# Side-chain changes in a minibinder against a cyanobacterial protein

The target was a GST C-terminal domain-containing protein from Cyanobacteriota.

Target sequence: MTELYDLLSKIQRKPGMYIGSPSVSDLFMFLCGYHHSHQELGIPFSEQEKEFREFQPWLQKKFKISTSASWARVILLYSADEADAFKNFFDLLAEFKAQQKQPSTMLASDGRVSH

Starting minibinder, 68 residues: NSEFSLFKFKVRIMIEKILQKILLELKKAYGGDINNPEMKKRFLEIADLFYDFMEYLDRIEERLKKLQ

Folding the sequences together gives this model.
């Protein structure tokens, strides 16, 4: 059985095997298909998939972006090319995951309370 | 429901591919400078037009689910 973050680690190590190239856009398309197939098959989202849904808004807050651009477009926008963006995604994902383990700490944000 | 969900998926894939190509062309137009704030602003303005359409499709799907 493969959890989402285990799958992502496998893709990070061998992107050619899973998605053909180290491309953030190809990774995003793969995950779109992955989540769509779970939705079509009635498979409930795992805890990791529920957590990962928060990656998009977390990233938008981090980059102070008010648009609805996908995380793949945002990361690619701030990267030299697809391969650089692929690496940057996993760096950002690691940061995101670390912050989820510390729910009482919001040091990367401005400390704004939800209002 | 299943048919509209598949339609949304196909539209999402098309939009992401279009935006990928647009971003490549914008980076070329600005000399490959990934730190150019004008290039970033223009890309995000263009992307918003496409993602607004996706939000509209999401609202349609919500209304369709309420018709059951």
């Amino acid at each position: 059985m493969t959890e989402l973050y285990d799958l992502l680690s496998k893709i990070q190590r061998k992107p050619g095997m899973y998605i053909g190239s180290p491309s953030v856009s190809d990774l995003f398309m793969f995950l779109c298909g992955y989540h769509h197939s779970h939705q079509e098959l009635g498979i409930p989202f795992s805890e990791q998939e529920k957590e990962f849904r928060e990656f998009q808004p977390w990233l938008q807050k981090k980059f102070k972006i008010s648009t609805s651009a996908s995380w793949a477009r945002v990361i690619l926008l701030y990267s030299a090319d697809e391969a650089d963006a692929f690496k940057n995604f996993f760096d950002l994902l690691a940061e995101f995951k670390a912050q989820q383990k510390q729910p009482s700490t919001m040091l990367a944000s401005d400390g704004r309370v939800s209002h | 429901n299943s048919e509209f969900s598949l339609f949304k998926f196909k539209v999402r894939i098309m939009i992401e591919k279009i935006l990928q190509k647009i971003l490549l062309e914008l980076k070329k137009a600005y000399g490959g400078d990934i730190n150019n704030p004008e290039m970033k602003k223009r890309f995000l303005e263009i992307a918003d037009l496409f993602y607004d359409f996706m939000e509209y499709l999401d609202r349609i799907e919500e209304r369709l689910k309420k018709l059951q």

Nothing here was measured: the structures and the effects on binding were all computed predictions.

## Trial 1: K27I/Y51N

We began with K27I/Y51N, which ranked far lower than the starting design. K27, on the binder's first helix, had hydrogen-bonded to the target backbone at L76 and S79. Y51, on its second helix, had rested against target S68 and A69 and hydrogen-bonded to S70. The variant could not be placed reliably, so we could not tell which change mattered.

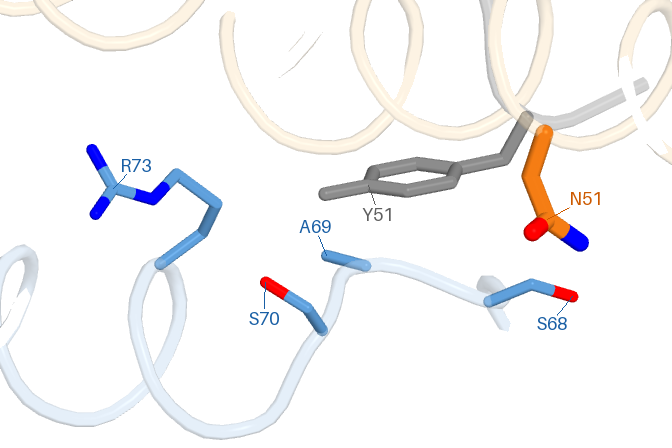
Y51N beside target S68, A69, S70 and R73, with the old side chain in gray, the new one in orange and the target's residues in blue. These views use one predicted model apiece and draw its polar contacts as dashes; the text follows the consensus of the predictions, so the two can differ.

## Trial 2: E16L/F43Q

E16L/F43Q scored far below the starting design. On the binder's first helix, E16 had touched target F28 and M29, hydrogen-bonded to S70 and formed a salt bridge with R73. On the second, F43 had lain against target R73 and L77. No trustworthy pose emerged, and losing either the charge or the ring could have been responsible.

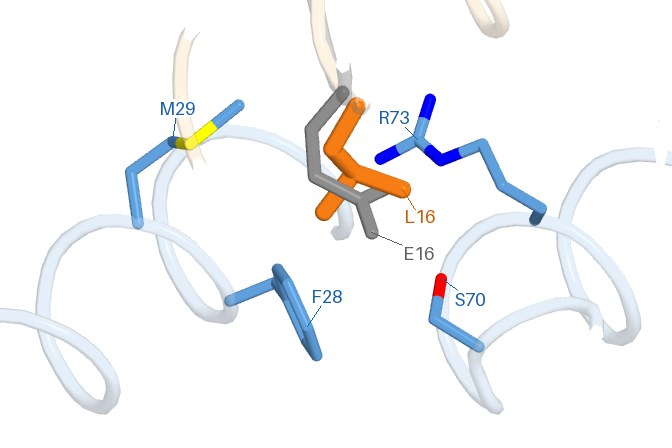
E16L, laid onto the earlier design's pose, with target F28, M29, S70 and R73.

## Trial 3: F9L/K27L

Next came F9L/K27L, which was predicted to impair binding severely. The ring of F9, on the binder's first helix, had covered target C32, G33 and H36. Leucine offered less surface there, and at position 27 it could not donate lysine's hydrogen bonds. With the variant's placement uncertain, both explanations stayed tentative.

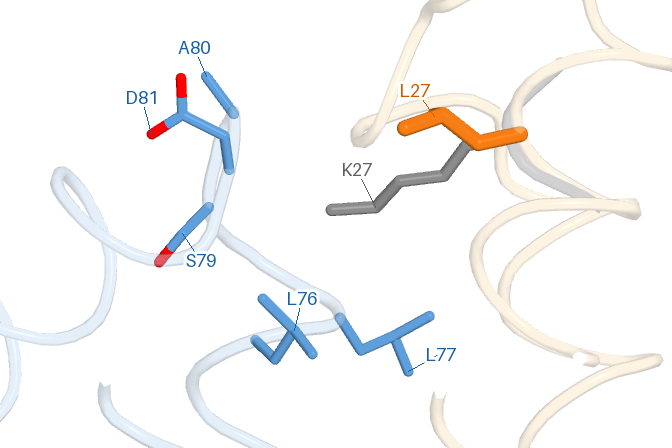
K27L, superimposed on the earlier design's pose, with target L76, L77, S79 and A80.

## Trial 4: Q20E/E61D

With Q20E/E61D, predicted affinity decreased. Q20, on the binder's first helix, had touched target S25 and hydrogen-bonded to E82, whereas E61 on the second had no lasting contact. An acid facing target E82 was the likelier cause, although we had no reliable pose to check.

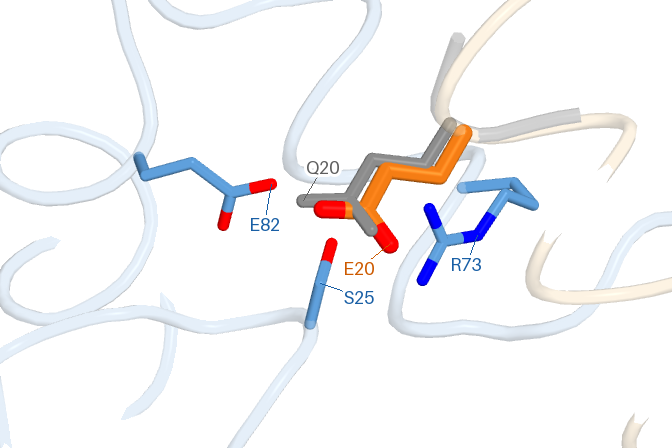
Q20E with target S25, R73 and E82.

## Trial 5: R12Y/F43Q

R12Y/F43Q ranked far worse than the start, which remained the best design so far. R12, on the binder's first helix, had leaned on target F28, and the variant found no convincing position. Both trials containing F43Q had now fared badly, hinting that target L77 preferred a hydrophobic neighbor, but neither isolated that change.

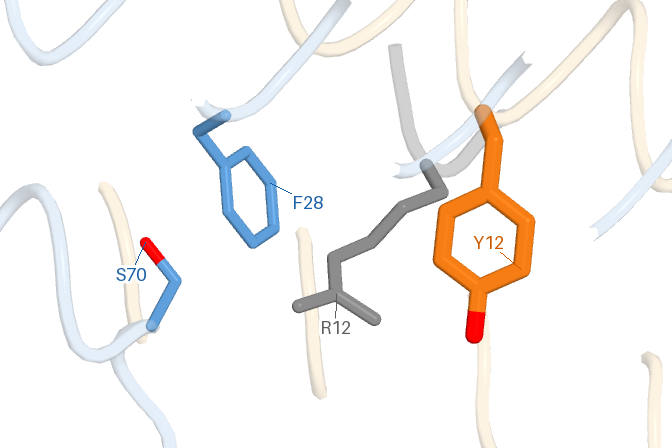
R12Y with target F28 and S70.

## Trial 6: L23I/K27R

L23I/K27R ranked higher than the start and became the best design so far. Both positions lay on the binder's first helix. I23 kept leucine's contacts with target L76 and L77. R27 kept lysine's hydrogen bonds to the target backbone at L76 and S79 and extended them to L77 and A80.

Arginine's broad guanidinium group can donate to several carbonyls at once, which plausibly suited this spot where a target helix gave way to a loop. This trial alone could not divide the credit, however. Elsewhere, binder Q20 lost target S25, binder I34 lost target S79, and binder D48 lost its bond to the backbone of target S68.

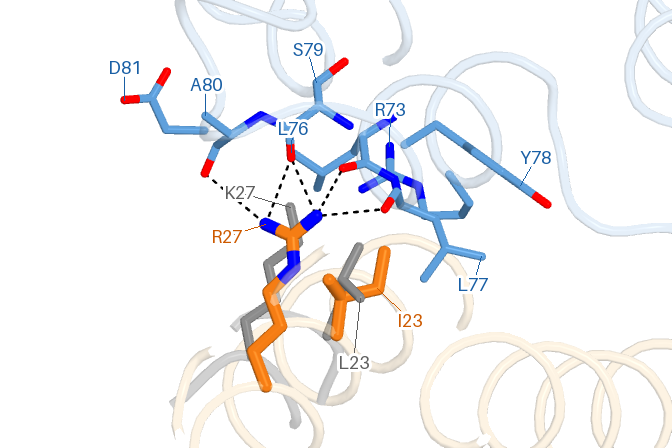
L23I/K27R with target L76, L77, S79 and A80.

## Trial 7: K40M/Y51K

K40M/Y51K scored far below the best design so far. On the binder's second helix, K40 had lain against target L77 and Y78, and Y51 against target S68. The pair removed one positive charge and put another in place of a ring, but without a dependable pose we could not say which did the damage.

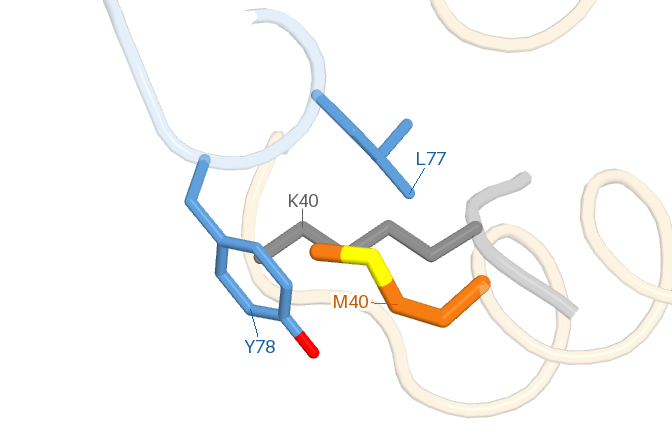
K40M with target L77 and Y78.

## Trial 8: F9N

On its own, F9N was predicted to impair binding. Phenylalanine had been touching target C32 and H36, while asparagine made no persistent contact. Binder I13 also lost target C32, and binder M39 lost target L77. A short polar side chain apparently could not replace a broad ring against this target helix.

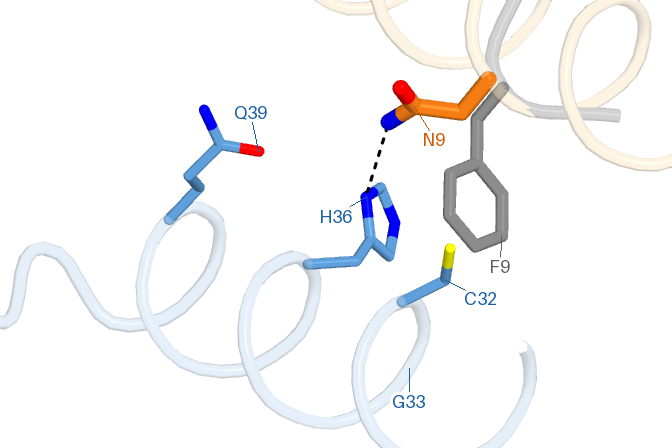
F9N with target C32, G33, H36 and Q39.

## Trial 9: M14F/M39L

The M14F/M39L variant ranked lower than the best design so far. Position 14, on the binder's first helix, had no regular contact before or after. On the second helix, M39 had rested on target L77, which leucine only grazed. Binder Q20 lost a hydrogen bond to target S25, while binder D48 gained bonds to target T67 and S68. Methionine's longer reach may have mattered, though an effect of M14F within the binder was also possible.

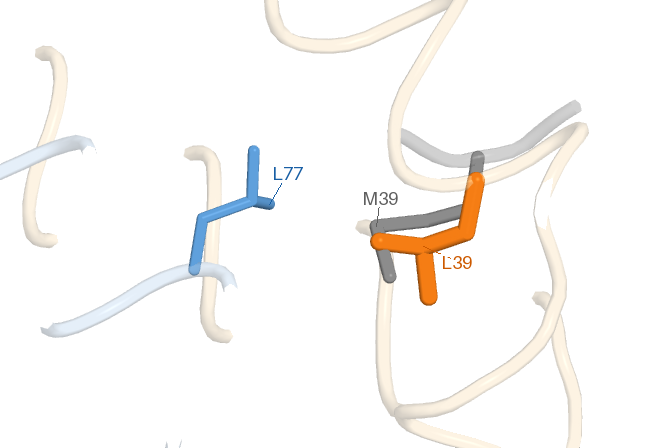
M39L with target L77.

## Trial 10: F9Y/R12K

With F9Y/R12K, predicted affinity increased, and both changes were carried forward alongside L23I/K27R. Y9 kept the ring's contacts with target C32 and H36 and added G33. R12 had by now only brushed target F28 and S70, whereas K12 settled against target F28 and C32. Tyrosine preserved the flat aromatic surface, and lysine's slimmer tip may have let its chain fit more closely. Either change, or both, could have supplied the gain.

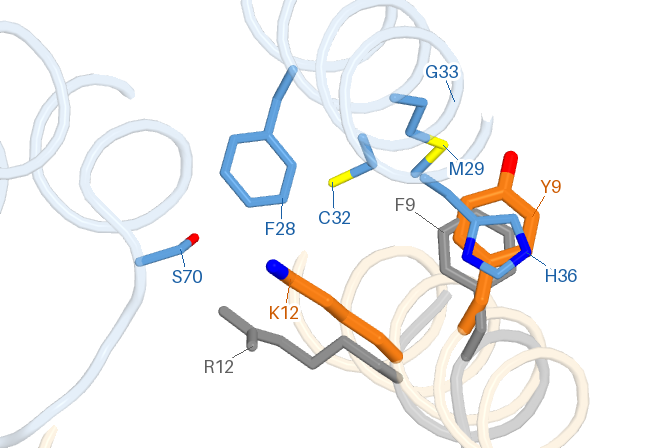
F9Y/R12K with target F28, C32, G33, H36 and S70.

## Trial 11: E16Y

E16Y ranked far worse than the best design so far. Glutamate had touched target F28, hydrogen-bonded to S70 and paired with the charge of R73. The variant had no credible pose, but tyrosine, being bulky and neutral, could not have kept that salt bridge.

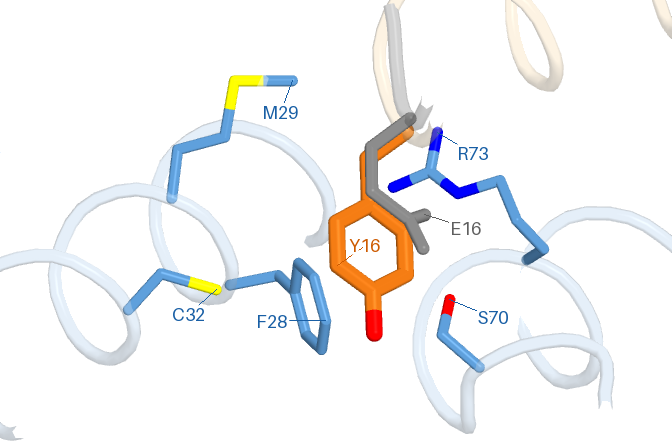
E16Y, laid onto the earlier design's pose, with target F28, M29, C32, S70 and R73.

## Trial 12: D48Q

D48Q left predicted affinity essentially unchanged and was not kept. On the binder's second helix, aspartate had touched target T67 and hydrogen-bonded to the backbone of S68. Glutamine retained only the T67 contact, suggesting that neither the charge nor that bond contributed much beside this target loop.

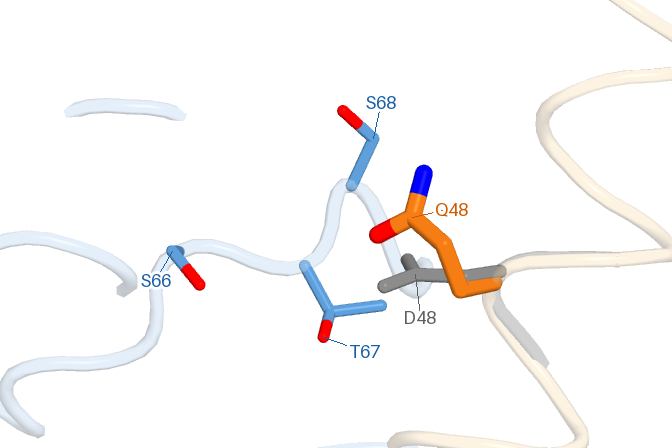
D48Q with target S66, T67 and S68.

## Trial 13: E16D

With E16D, predicted affinity decreased sharply. Yet aspartate still touched target F28, hydrogen-bonded to S70 and formed the salt bridge with R73. Binder D16 and Q20 now also pressed against target R73, while binder K12 lost target F28 and C32. Perhaps reaching the same partners with a side chain one carbon shorter shifted the helix at its neighbors' expense. Keeping the charge was not enough.

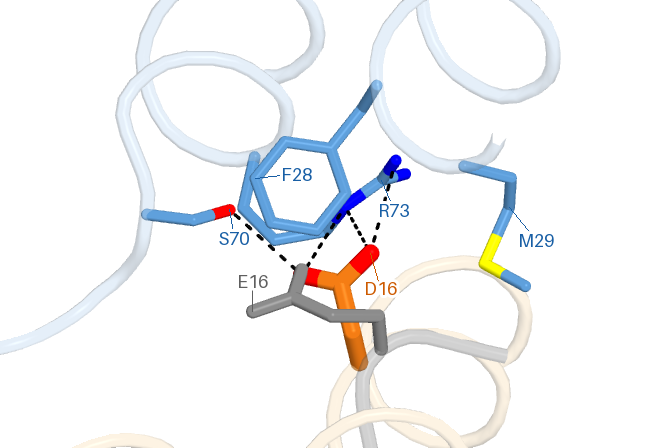
E16D with target F28, M29, S70 and R73.

## Trial 14: Q20E/N35K

Q20E/N35K was predicted to impair binding greatly. Where Q20 had hydrogen-bonded to target E82, E20 put one negative charge beside another. Position 35, in the binder's loop, made no sustained contact with either side chain. Repulsion was therefore the natural inference, and it fitted trial 4 too, although Q20E had a companion change each time.

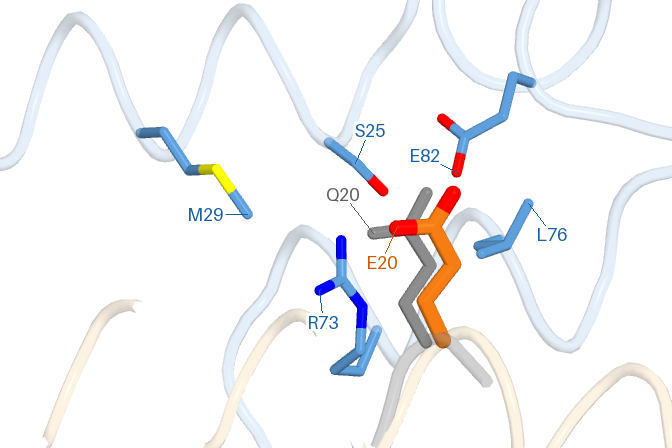
Q20E with target S25, M29, R73, L76 and E82.

## Trial 15: K40R

K40R scored above the best design so far and took its place. Like lysine, arginine lay against target L77 and Y78. The differences appeared elsewhere: binder E16 gained close packing with target R73, binder A47 met target A69, and binder D48 stopped packing against target T67. Arginine's flat end may have suited the Y78 ring and adjusted how the binder sat, but its own contacts did not explain the gain.

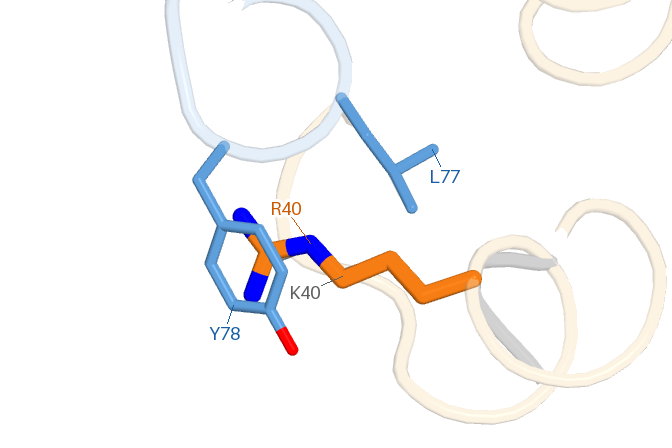
K40R with target L77 and Y78.

## Trial 16: I23L

I23L, a return to the starting residue, ranked lower than the best design so far. Both isomers touched target L76 and L77. With leucine, binder A47 lost target A69, although binder R40, D48 and Y51 gained contacts, so the contacts offered no clear explanation. The trial did isolate a preference for isoleucine in this setting, possibly a matter of shape.

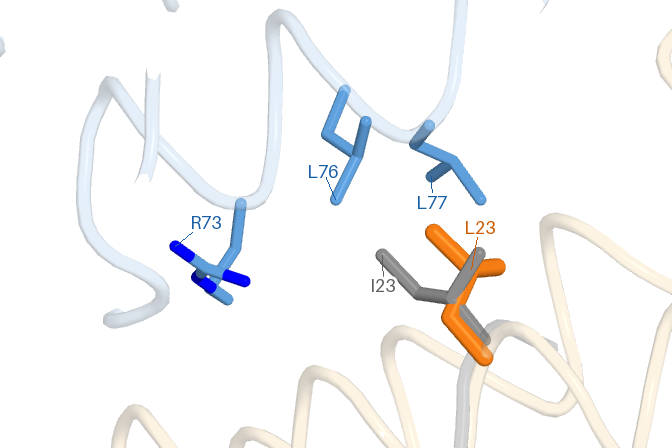
I23L with target R73, L76 and L77.

## Trial 17: E16Y

E16Y, now in the design carrying R40, scored far below the best design so far. Glutamate had been nestled among target F28, M29 and R73, with its hydrogen bond to S70 and its salt bridge intact. Once again the tyrosine variant could not be placed with confidence. Together with E16D, this suggested that the site needed both glutamate's charge and its length.

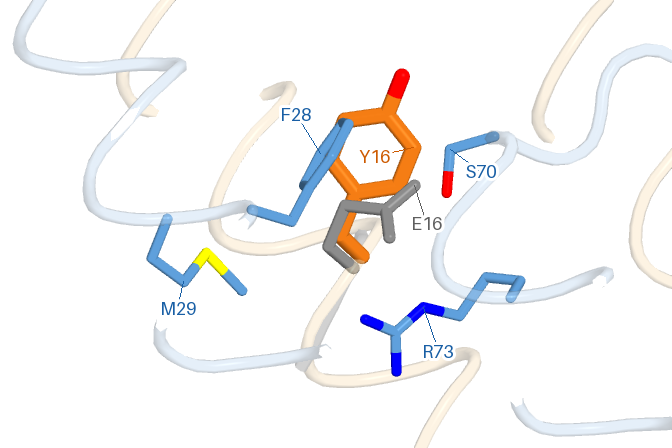
E16Y, overlaid on the earlier design's pose, with target F28, M29, S70 and R73.

## Trial 18: Y9S

Y9S ranked far lower than the best design so far. Tyrosine had spanned target C32, G33 and H36, and serine held on to none of them. Binder I13, E16 and A47 also lost some packing, which new contacts from the E16 backbone and Y51 evidently did not offset. Serine kept a hydroxyl but no ring, so this result, like F9N, pointed to the ring as the useful part.

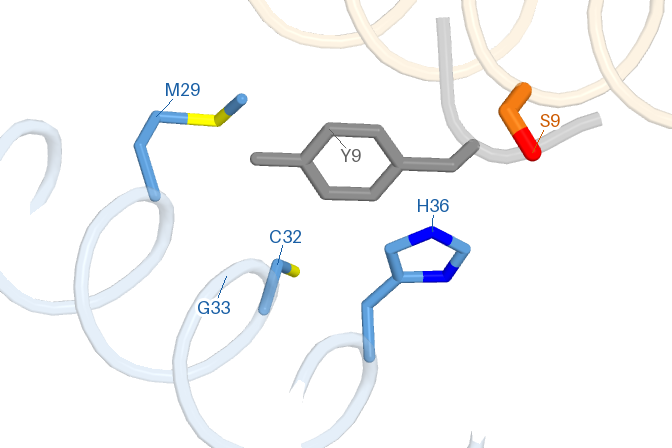
Y9S with target M29, C32, G33 and H36.

## The design with F9Y/R12K/L23I/K27R/K40R

The best design overall came from trial 15. It ranked far better than the start, and its interface was predicted with confidence.

Final sequence: NSEFSLFKYKVKIMIEKILQKIILELRKAYGGDINNPEMRKRFLEIADLFYDFMEYLDRIEERLKKLQ

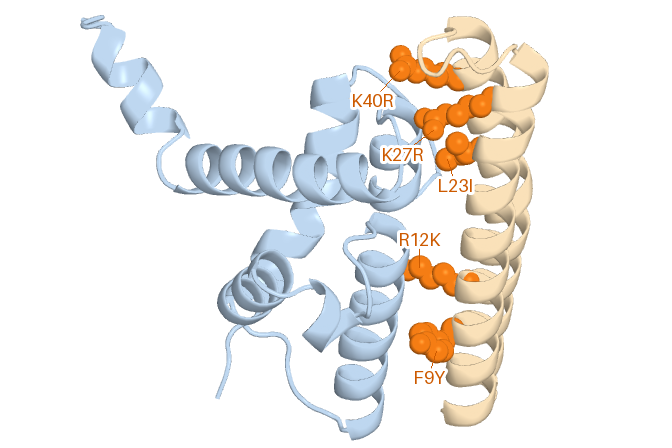
The whole final complex, with the target in pale blue, the binder in pale orange and the F9Y/R12K/L23I/K27R/K40R side chains as orange spheres.

So what did this target want? On the binder's first helix, the predictions favored glutamate at 16, reaching target S70 and R73, and an aromatic ring at 9 over target C32, G33 and H36, with lysine at 12 favored in company with Y9. Further along, they favored neutral glutamine at 20 opposite target E82, isoleucine at 23 against target L76 and L77, and a long hydrogen-bond donor at 27, arginine in the best design, facing the target backbone.

On the second helix, they favored arginine at 40 beside target L77 and Y78. Hydrophobic M39 and F43 around target L77, and Y51 beside target S68, seemed worth keeping, though these were only changed in paired trials. Binder position 48 tolerated glutamine.

The predictions argued most clearly against shortening binder E16 or replacing it with tyrosine, and against small polar residues at 9. On the weaker evidence of paired changes, they also argued against an acid at 20 and a purely hydrophobic side chain at 27.